Scientist: The target is the toxin component of a toxin-antitoxin system from Actinomycetes.

Target sequence: MGFLKSAWKHGFTREDIDHALNNPVTVHYFDGYVIVVGPSRSGHLIEVGVNDDDFVFHAMSAREKFLRRN

Starting antibody Fv, numbered sequentially along each chain: VH: EVQLLESGGGLVQPGGSLRLSCAASGFSVEDGSMSWVRQAPGKGLEWVSSIYNVIRMTYYADSVKGRFTISRDNSKNTLYLQMNSLRAEDTAVYYCARLYRSPSDGRHSRDVWGQGTTVTVSS VL: QAVLTQPASLSASPGASASLTCTLRSGINVGSYRIYWYQQKPGSPPQYLLRYKSDSDKQQGSGVPSRFSGSKDASANAGILLISGLQSEDEADYYCMIKQIGGLVFGGGTKLTVL

The predicted pose of the binder on its target:
Amino acid sequence: MGFLKSAWKHGFTREDIDHALNNPVTVHYFDGYVIVVGPSRSGHLIEVGVNDDDFVFHAMSAREKFLRRN
Amino acid sequence: EVQLLESGGGLVQPGGSLRLSCAASGFSVEDGSMSWVRQAPGKGLEWVSSIYNVIRMTYYADSVKGRFTISRDNSKNTLYLQMNSLRAEDTAVYYCARLYRSPSDGRHSRDVWGQGTTVTVSS
Amino acid sequence: QAVLTQPASLSASPGASASLTCTLRSGINVGSYRIYWYQQKPGSPPQYLLRYKSDSDKQQGSGVPSRFSGSKDASANAGILLISGLQSEDEADYYCMIKQIGGLVFGGGTKLTVL
Repeated sequence: MGFLKSAWKHGFTREDIDHALNNPVTVHYFDGYVIVVGPSRSGHLIEVGVNDDDFVFHAMSAREKFLRRN
Repeated sequence: EVQLLESGGGLVQPGGSLRLSCAASGFSVEDGSMSWVRQAPGKGLEWVSSIYNVIRMTYYADSVKGRFTISRDNSKNTLYLQMNSLRAEDTAVYYCARLYRSPSDGRHSRDVWGQGTTVTVSS
Repeated sequence: QAVLTQPASLSASPGASASLTCTLRSGINVGSYRIYWYQQKPGSPPQYLLRYKSDSDKQQGSGVPSRFSGSKDASANAGILLISGLQSEDEADYYCMIKQIGGLVFGGGTKLTVL
């Protein structure tokens, strides 16, 4: 699995990112990337950014904008 | 040596089914994304389907959605395209490809295409 | 309408330059995308030439001569493949492509004739 350095900025482990990607709750589409919201191994919701080359570039606690229904 | 080899093409009647295989060597089919691209005789390149290994998603062109299924078998290092309800307009050379991918550590993934396998849908 | 538009054909003389355009439809911005370029000769699979997003985000394919280069024309919303010093072996079909999440998008291709 491919990770950019920016994926580690907020301290989430590879295992927690893998857990979220294996158990997606929502997927949000943008120009050139997606944000996958899913649980860490402890059940905490994280947002994982994956670019158009299929690299993880971002992972952090899920922000409200990805939890809000519109 | 990095290589992709397609197989499973042939002549099939409309409404029939065919499964294409794409055997990879020198790299894992789990690395990044892989795609099927087709080219009808005398026509341009048309994307058919992709599998994204990191986000674990599959995507299809509208023209094949509901009829074709992309999959992989990691133990055989092989990509598949299951084609059902085939139509005359599905007649093409089918390529599998792993496209160039910028690495996170300065290493580059080479763009790799197979030689293609021919599917002919005819009565 | 079509996401990527290429002219169907282009002719140029040996030694001259050819500028192949790849125009994105309105609603998507060329500045946001890496534009991939492929060469295809009859009976062969496509061969990757290069990709271009900006001067700081570009990549030349292995073994591809430096006379092939990529650029963009922002006012035309287009990617450009420039081939300078045209040689007879440059006669081929040329495709542009972008990666979108959810699939690849190819242009219709340009047949380049060198005469």

Colleague: Every structure and binding outcome here is a computed prediction, not a measurement.

Scientist: The first variant pairs VH I55V with VL K99D. VH I55 rests against target V50, and VL K99 forms a salt bridge with target D53. What happens?

Colleague: Computed binding goes down sharply, so the starting design stays. No reliable pose emerges. Aspartate probably repels target D53 where lysine attracted it, though the shorter valine may also contribute.

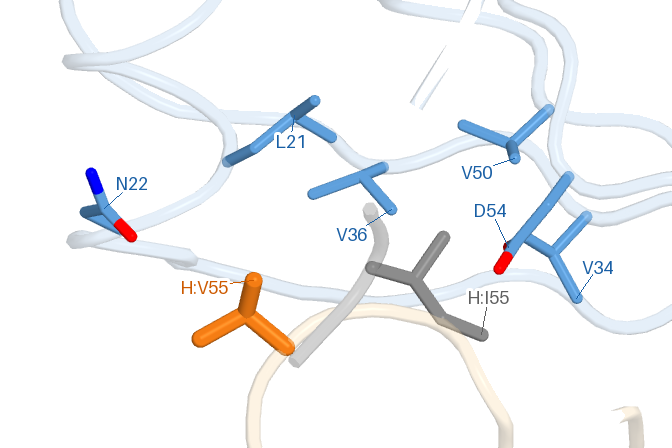
VH I55V near target V36 and V50, with the old side chain gray, the new one orange and target residues blue. The close-ups each come from a single predicted structure, whose polar contacts are dashed; the discussion ignores those that don't recur across predictions.

Scientist: What about VL I101G? That isoleucine contacts target Y29, Y33, V34 and D52.

Colleague: This variant is predicted to bind more tightly and becomes the best design so far. Glycine only grazes target Y29, but VL K99 gains a hydrogen bond to the target D52 backbone, VL S32 meets target D31, and VH I55 meets target V36. Removing bulk may let neighboring loops settle closer.

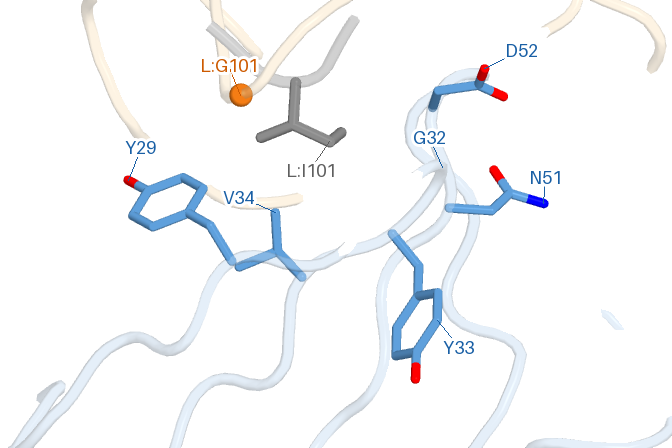
VL I101G with target Y29, Y33, V34 and D52.

Scientist: Next come VH Y52P and VL S32G. The tyrosine lies against target D54, the serine against target D31.

Colleague: The pair is computed to be favorable, and both edits carry forward. Proline makes no lasting contact, and glycine just brushes target D31, G32 and D52. VH R56 gains a backbone hydrogen bond with target L21, while VH N53 and V54 lose theirs to target D54. CDR-H2 may be reseating, but neither edit can take the credit alone.

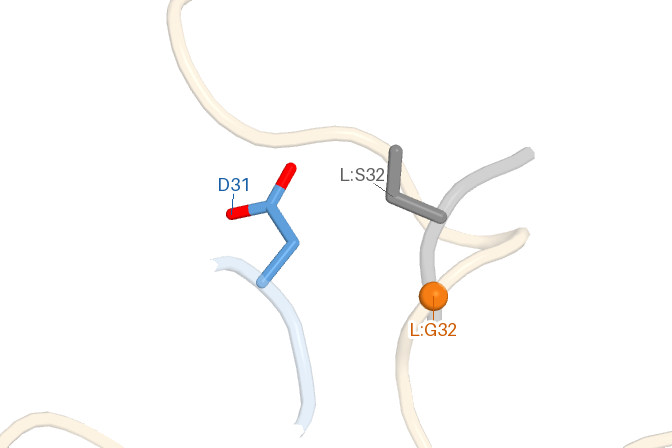
VL S32G beside target D31.

Scientist: And VH N53S with VL Y33E? The asparagine hardly reaches target D54. The tyrosine hydrogen-bonds to target D31 and lies against target D31 and G32.

Colleague: That is expected to be a much weaker binder, so neither edit stays. Serine remains marginal, while glutamate puts negative charge beside target D31. VL N29 and R34 lose their backbone hydrogen bonds to target D31 and D52, respectively. Repulsion plausibly unsettles CDR-L1.

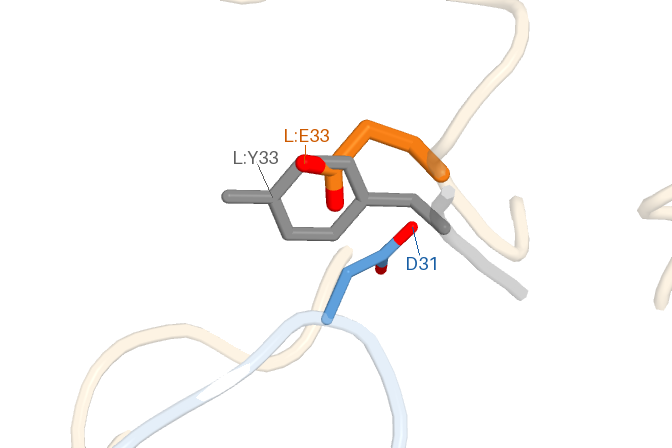
VL Y33E beside target D31, with the old binder laid onto the new pose.

Scientist: How about VH L99P with VL Q100H? Neither original residue consistently touches the target.

Colleague: Together they are predicted to improve binding, and they join the best design so far. Neither replacement makes steady contact either, so the contacts don't explain the gain.

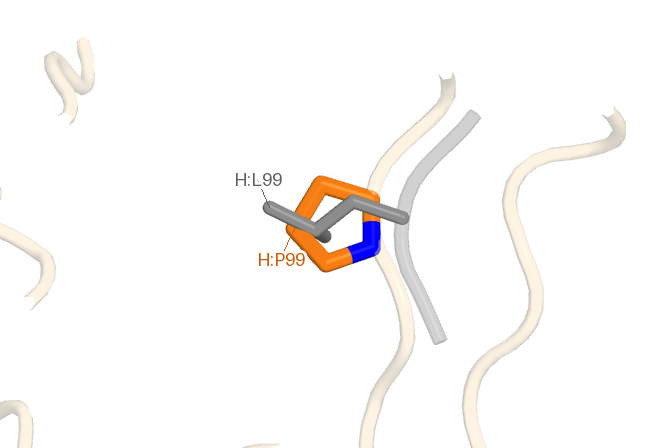
VH L99P, with no target residue close enough to draw.

Scientist: VH Y59 lies against target Y29 and hydrogen-bonds to it, while the VL N29 backbone bonds to target D31. What do VH Y59W and VL N29G do?

Colleague: Computed binding is about the same, and they are not adopted. Both hydrogen bonds persist, presumably because tryptophan can also donate one and a backbone bond needs no side chain.

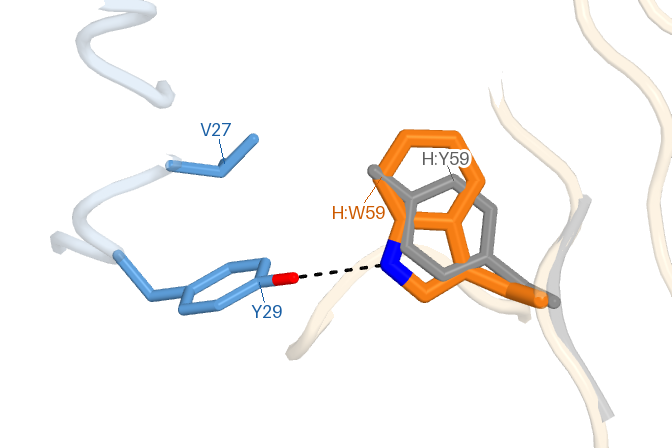
VH Y59W with target V27 and Y29.

Scientist: And VH S102T? The serine touches target F55 and hydrogen-bonds to target D53 through both backbone and side chain.

Colleague: The edit is computed to be neutral, so serine stays. Threonine keeps all those contacts, probably because it also offers a hydroxyl.

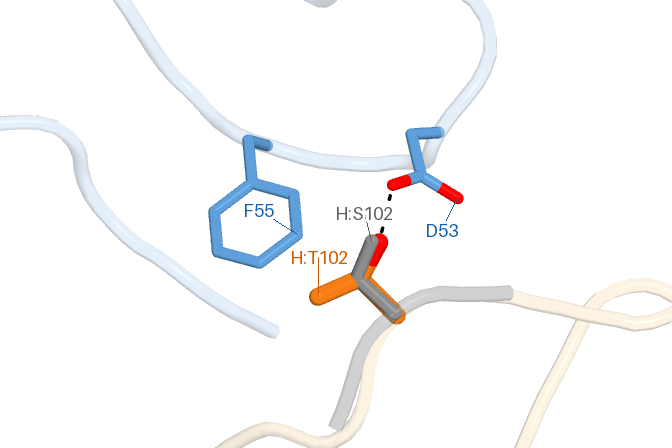
VH S102T with target D53 and F55.

Scientist: Consider VH N53G with VL R51Q. The asparagine skims target D54, and the arginine, a framework residue, forms a salt bridge with target D53.

Colleague: This variant is predicted to bind more weakly and is set aside. Neither new residue holds a contact, and VH S102 loses its side-chain bond to target D53 and its packing against target F55. VL R34 and VH R101 gain salt bridges to target D53 and D54, respectively, apparently without compensating. The lost charge is a likely cause, though glycine could also loosen CDR-H2.

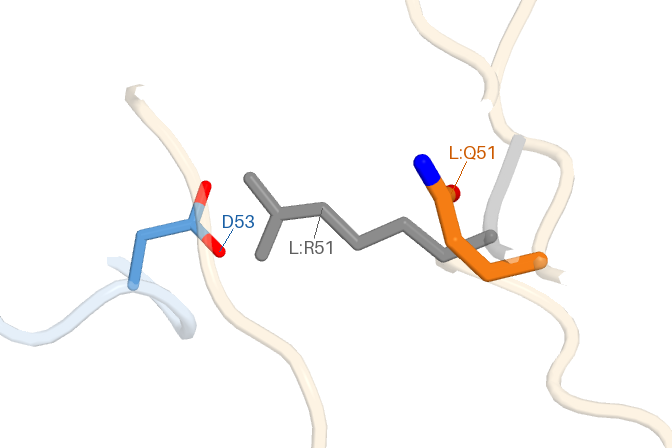
VL R51Q beside target D53.

Scientist: What about VH N53V with VL G102L? The original residues only graze target D54 and Y29, respectively.

Colleague: The pair is computed to be unfavorable and is dropped. Valine has no steady partner, while leucine reaches target V34. CDR-L3 may need glycine's small size or flexibility more than that contact, but the two effects can't be separated.

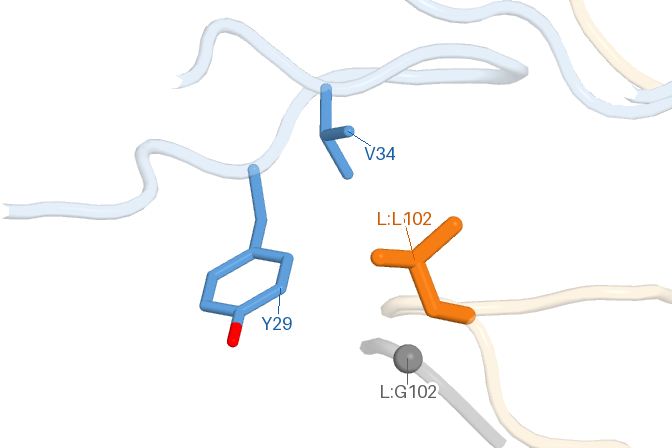
VL G102L with target Y29 and V34.

Scientist: VH R56 leans on target N22 and shares a backbone-to-backbone hydrogen bond with target L21. How does VH R56S fare?

Colleague: Predicted binding hardly moves, and arginine stays. Serine preserves both interactions, suggesting that the long, charged side chain is dispensable.

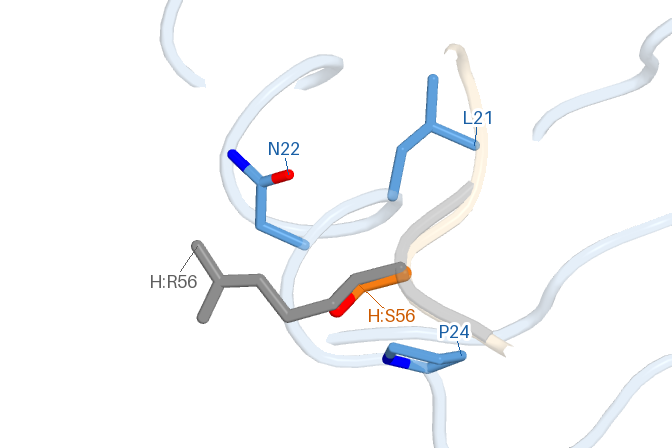
VH R56S with target L21, N22 and P24.

Scientist: Then VH I55L with VL G32L? The isoleucine sits against target P24 and V36, and the glycine lightly touches target D31, G32 and D52.

Colleague: Computed binding goes down, so neither is kept. VH L55 contacts target V34 and V50 instead, and VL L32 meets target D31. VH M57 loses target P24, and VH R56 trades its backbone bond with target L21 for other contacts, including a salt bridge to target D18. Altered branching or added bulk may shift the fit.

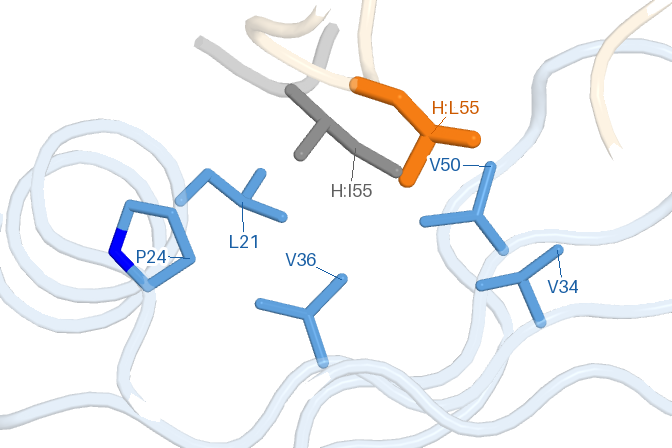
VH I55L with target P24, V34, V36 and V50.

Scientist: What of VH R56L with VL G102I? Again, the arginine contacts target L21 and N22, and the glycine brushes target Y29.

Colleague: They are predicted to impair binding greatly and are discarded. Leucine keeps the arginine's contacts. Isoleucine presses against target Y29, while VH Y59 loses both its hydrogen bond and packing there, and VH M57 loses target V27. Since VH position 56 tolerates serine, the likelier cause is isoleucine crowding VH away from this target strand.

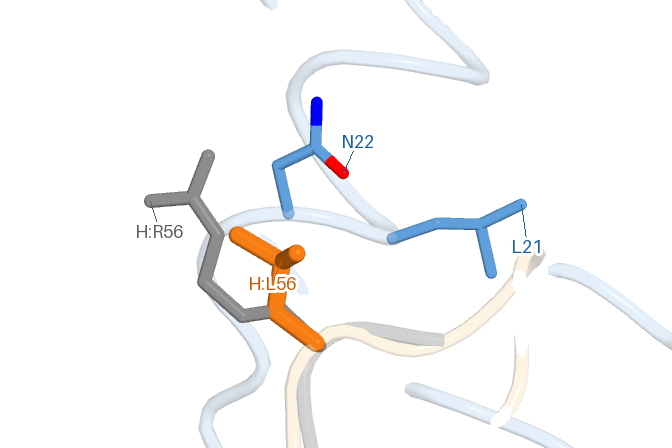
VH R56L with target L21 and N22.

Scientist: VH R107 hydrogen-bonds to the backbone of target D53. What happens with VH R107Y?

Colleague: The variant is expected to bind about equally well, so the best design so far stands. Tyrosine loses that bond and scarcely reaches target M1, which suggests the bond contributes little.

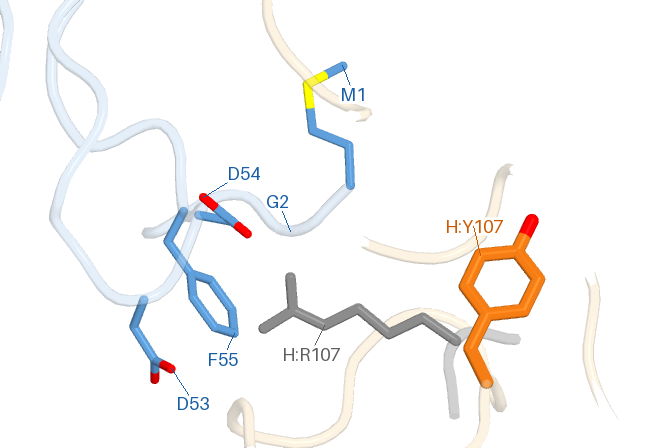
VH R107Y with target M1, D53 and F55.

Scientist: And VH S104D, where the serine rests against target F55?

Colleague: Computed binding stays level, and serine remains. Aspartate keeps that contact, adds target M1 and G2, and hydrogen-bonds to the latter's backbone. The cost of stripping water from a carboxylate may offset these additions.

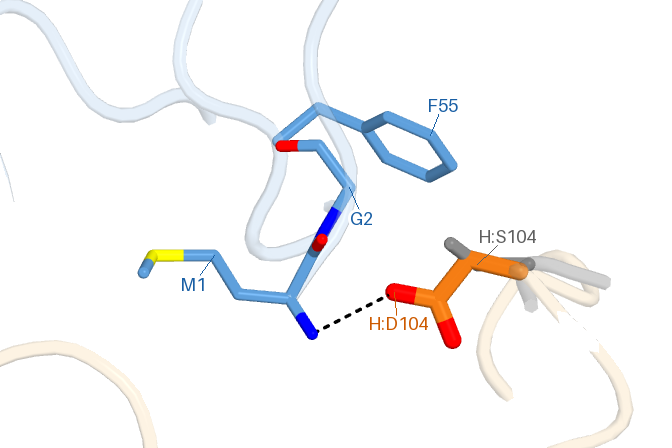
VH S104D with target M1, G2 and F55.

Scientist: How about VH R107V with VL Y36H? The arginine bonds to the target D53 backbone, and the tyrosine skims target D52 and D53.

Colleague: No real change in binding is predicted, and neither edit carries forward. Neither new residue keeps steady contact, while VL K99 gains a salt bridge with target D54. The lost contacts may be minor, or that bridge may compensate.

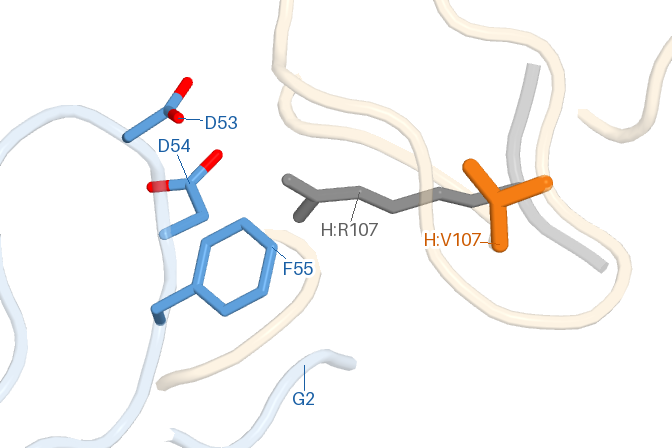
VH R107V with target D53, D54 and F55.

Scientist: Which design is best overall?

Colleague: The one combining VH Y52P and L99P with VL S32G, Q100H and I101G. It has a confidently modelled interface and is predicted to bind far more tightly than the start.

Its sequence: VH: EVQLLESGGGLVQPGGSLRLSCAASGFSVEDGSMSWVRQAPGKGLEWVSSIPNVIRMTYYADSVKGRFTISRDNSKNTLYLQMNSLRAEDTAVYYCARPYRSPSDGRHSRDVWGQGTTVTVSS VL: QAVLTQPASLSASPGASASLTCTLRSGINVGGYRIYWYQQKPGSPPQYLLRYKSDSDKQQGSGVPSRFSGSKDASANAGILLISGLQSEDEADYYCMIKHGGGLVFGGGTKLTVL

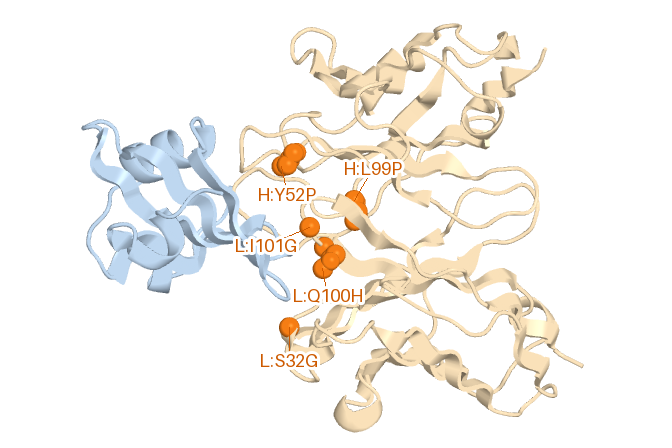
The final complex, with the target pale blue, the binder pale orange and side chains that differ from the start as orange spheres.

Scientist: So what does this target want from a binder?

Colleague: The predictions favor positive charges and hydrogen-bond donors facing its aspartates: VL R34 and K99 at target D52, VL R51 and VH S102 at target D53, and VL Y33 at target D31. They also favor hydrophobic side chains at VH V54, I55 and M57, covering target M1, P24, V27, V36 and V50, and an aromatic donor at VH position 59 for target Y29. VH positions 56, 104 and 107 appear more forgiving.

Glycine is favored at VL positions 32, 101 and 102, although only VL I101G is isolated by a single edit. The paired edits argue against acidic residues at VL positions 33 and 99, removing the charge of VL R51, and replacing VH N53 or I55. They also warn against bulk at those VL glycines, even when it adds a contact.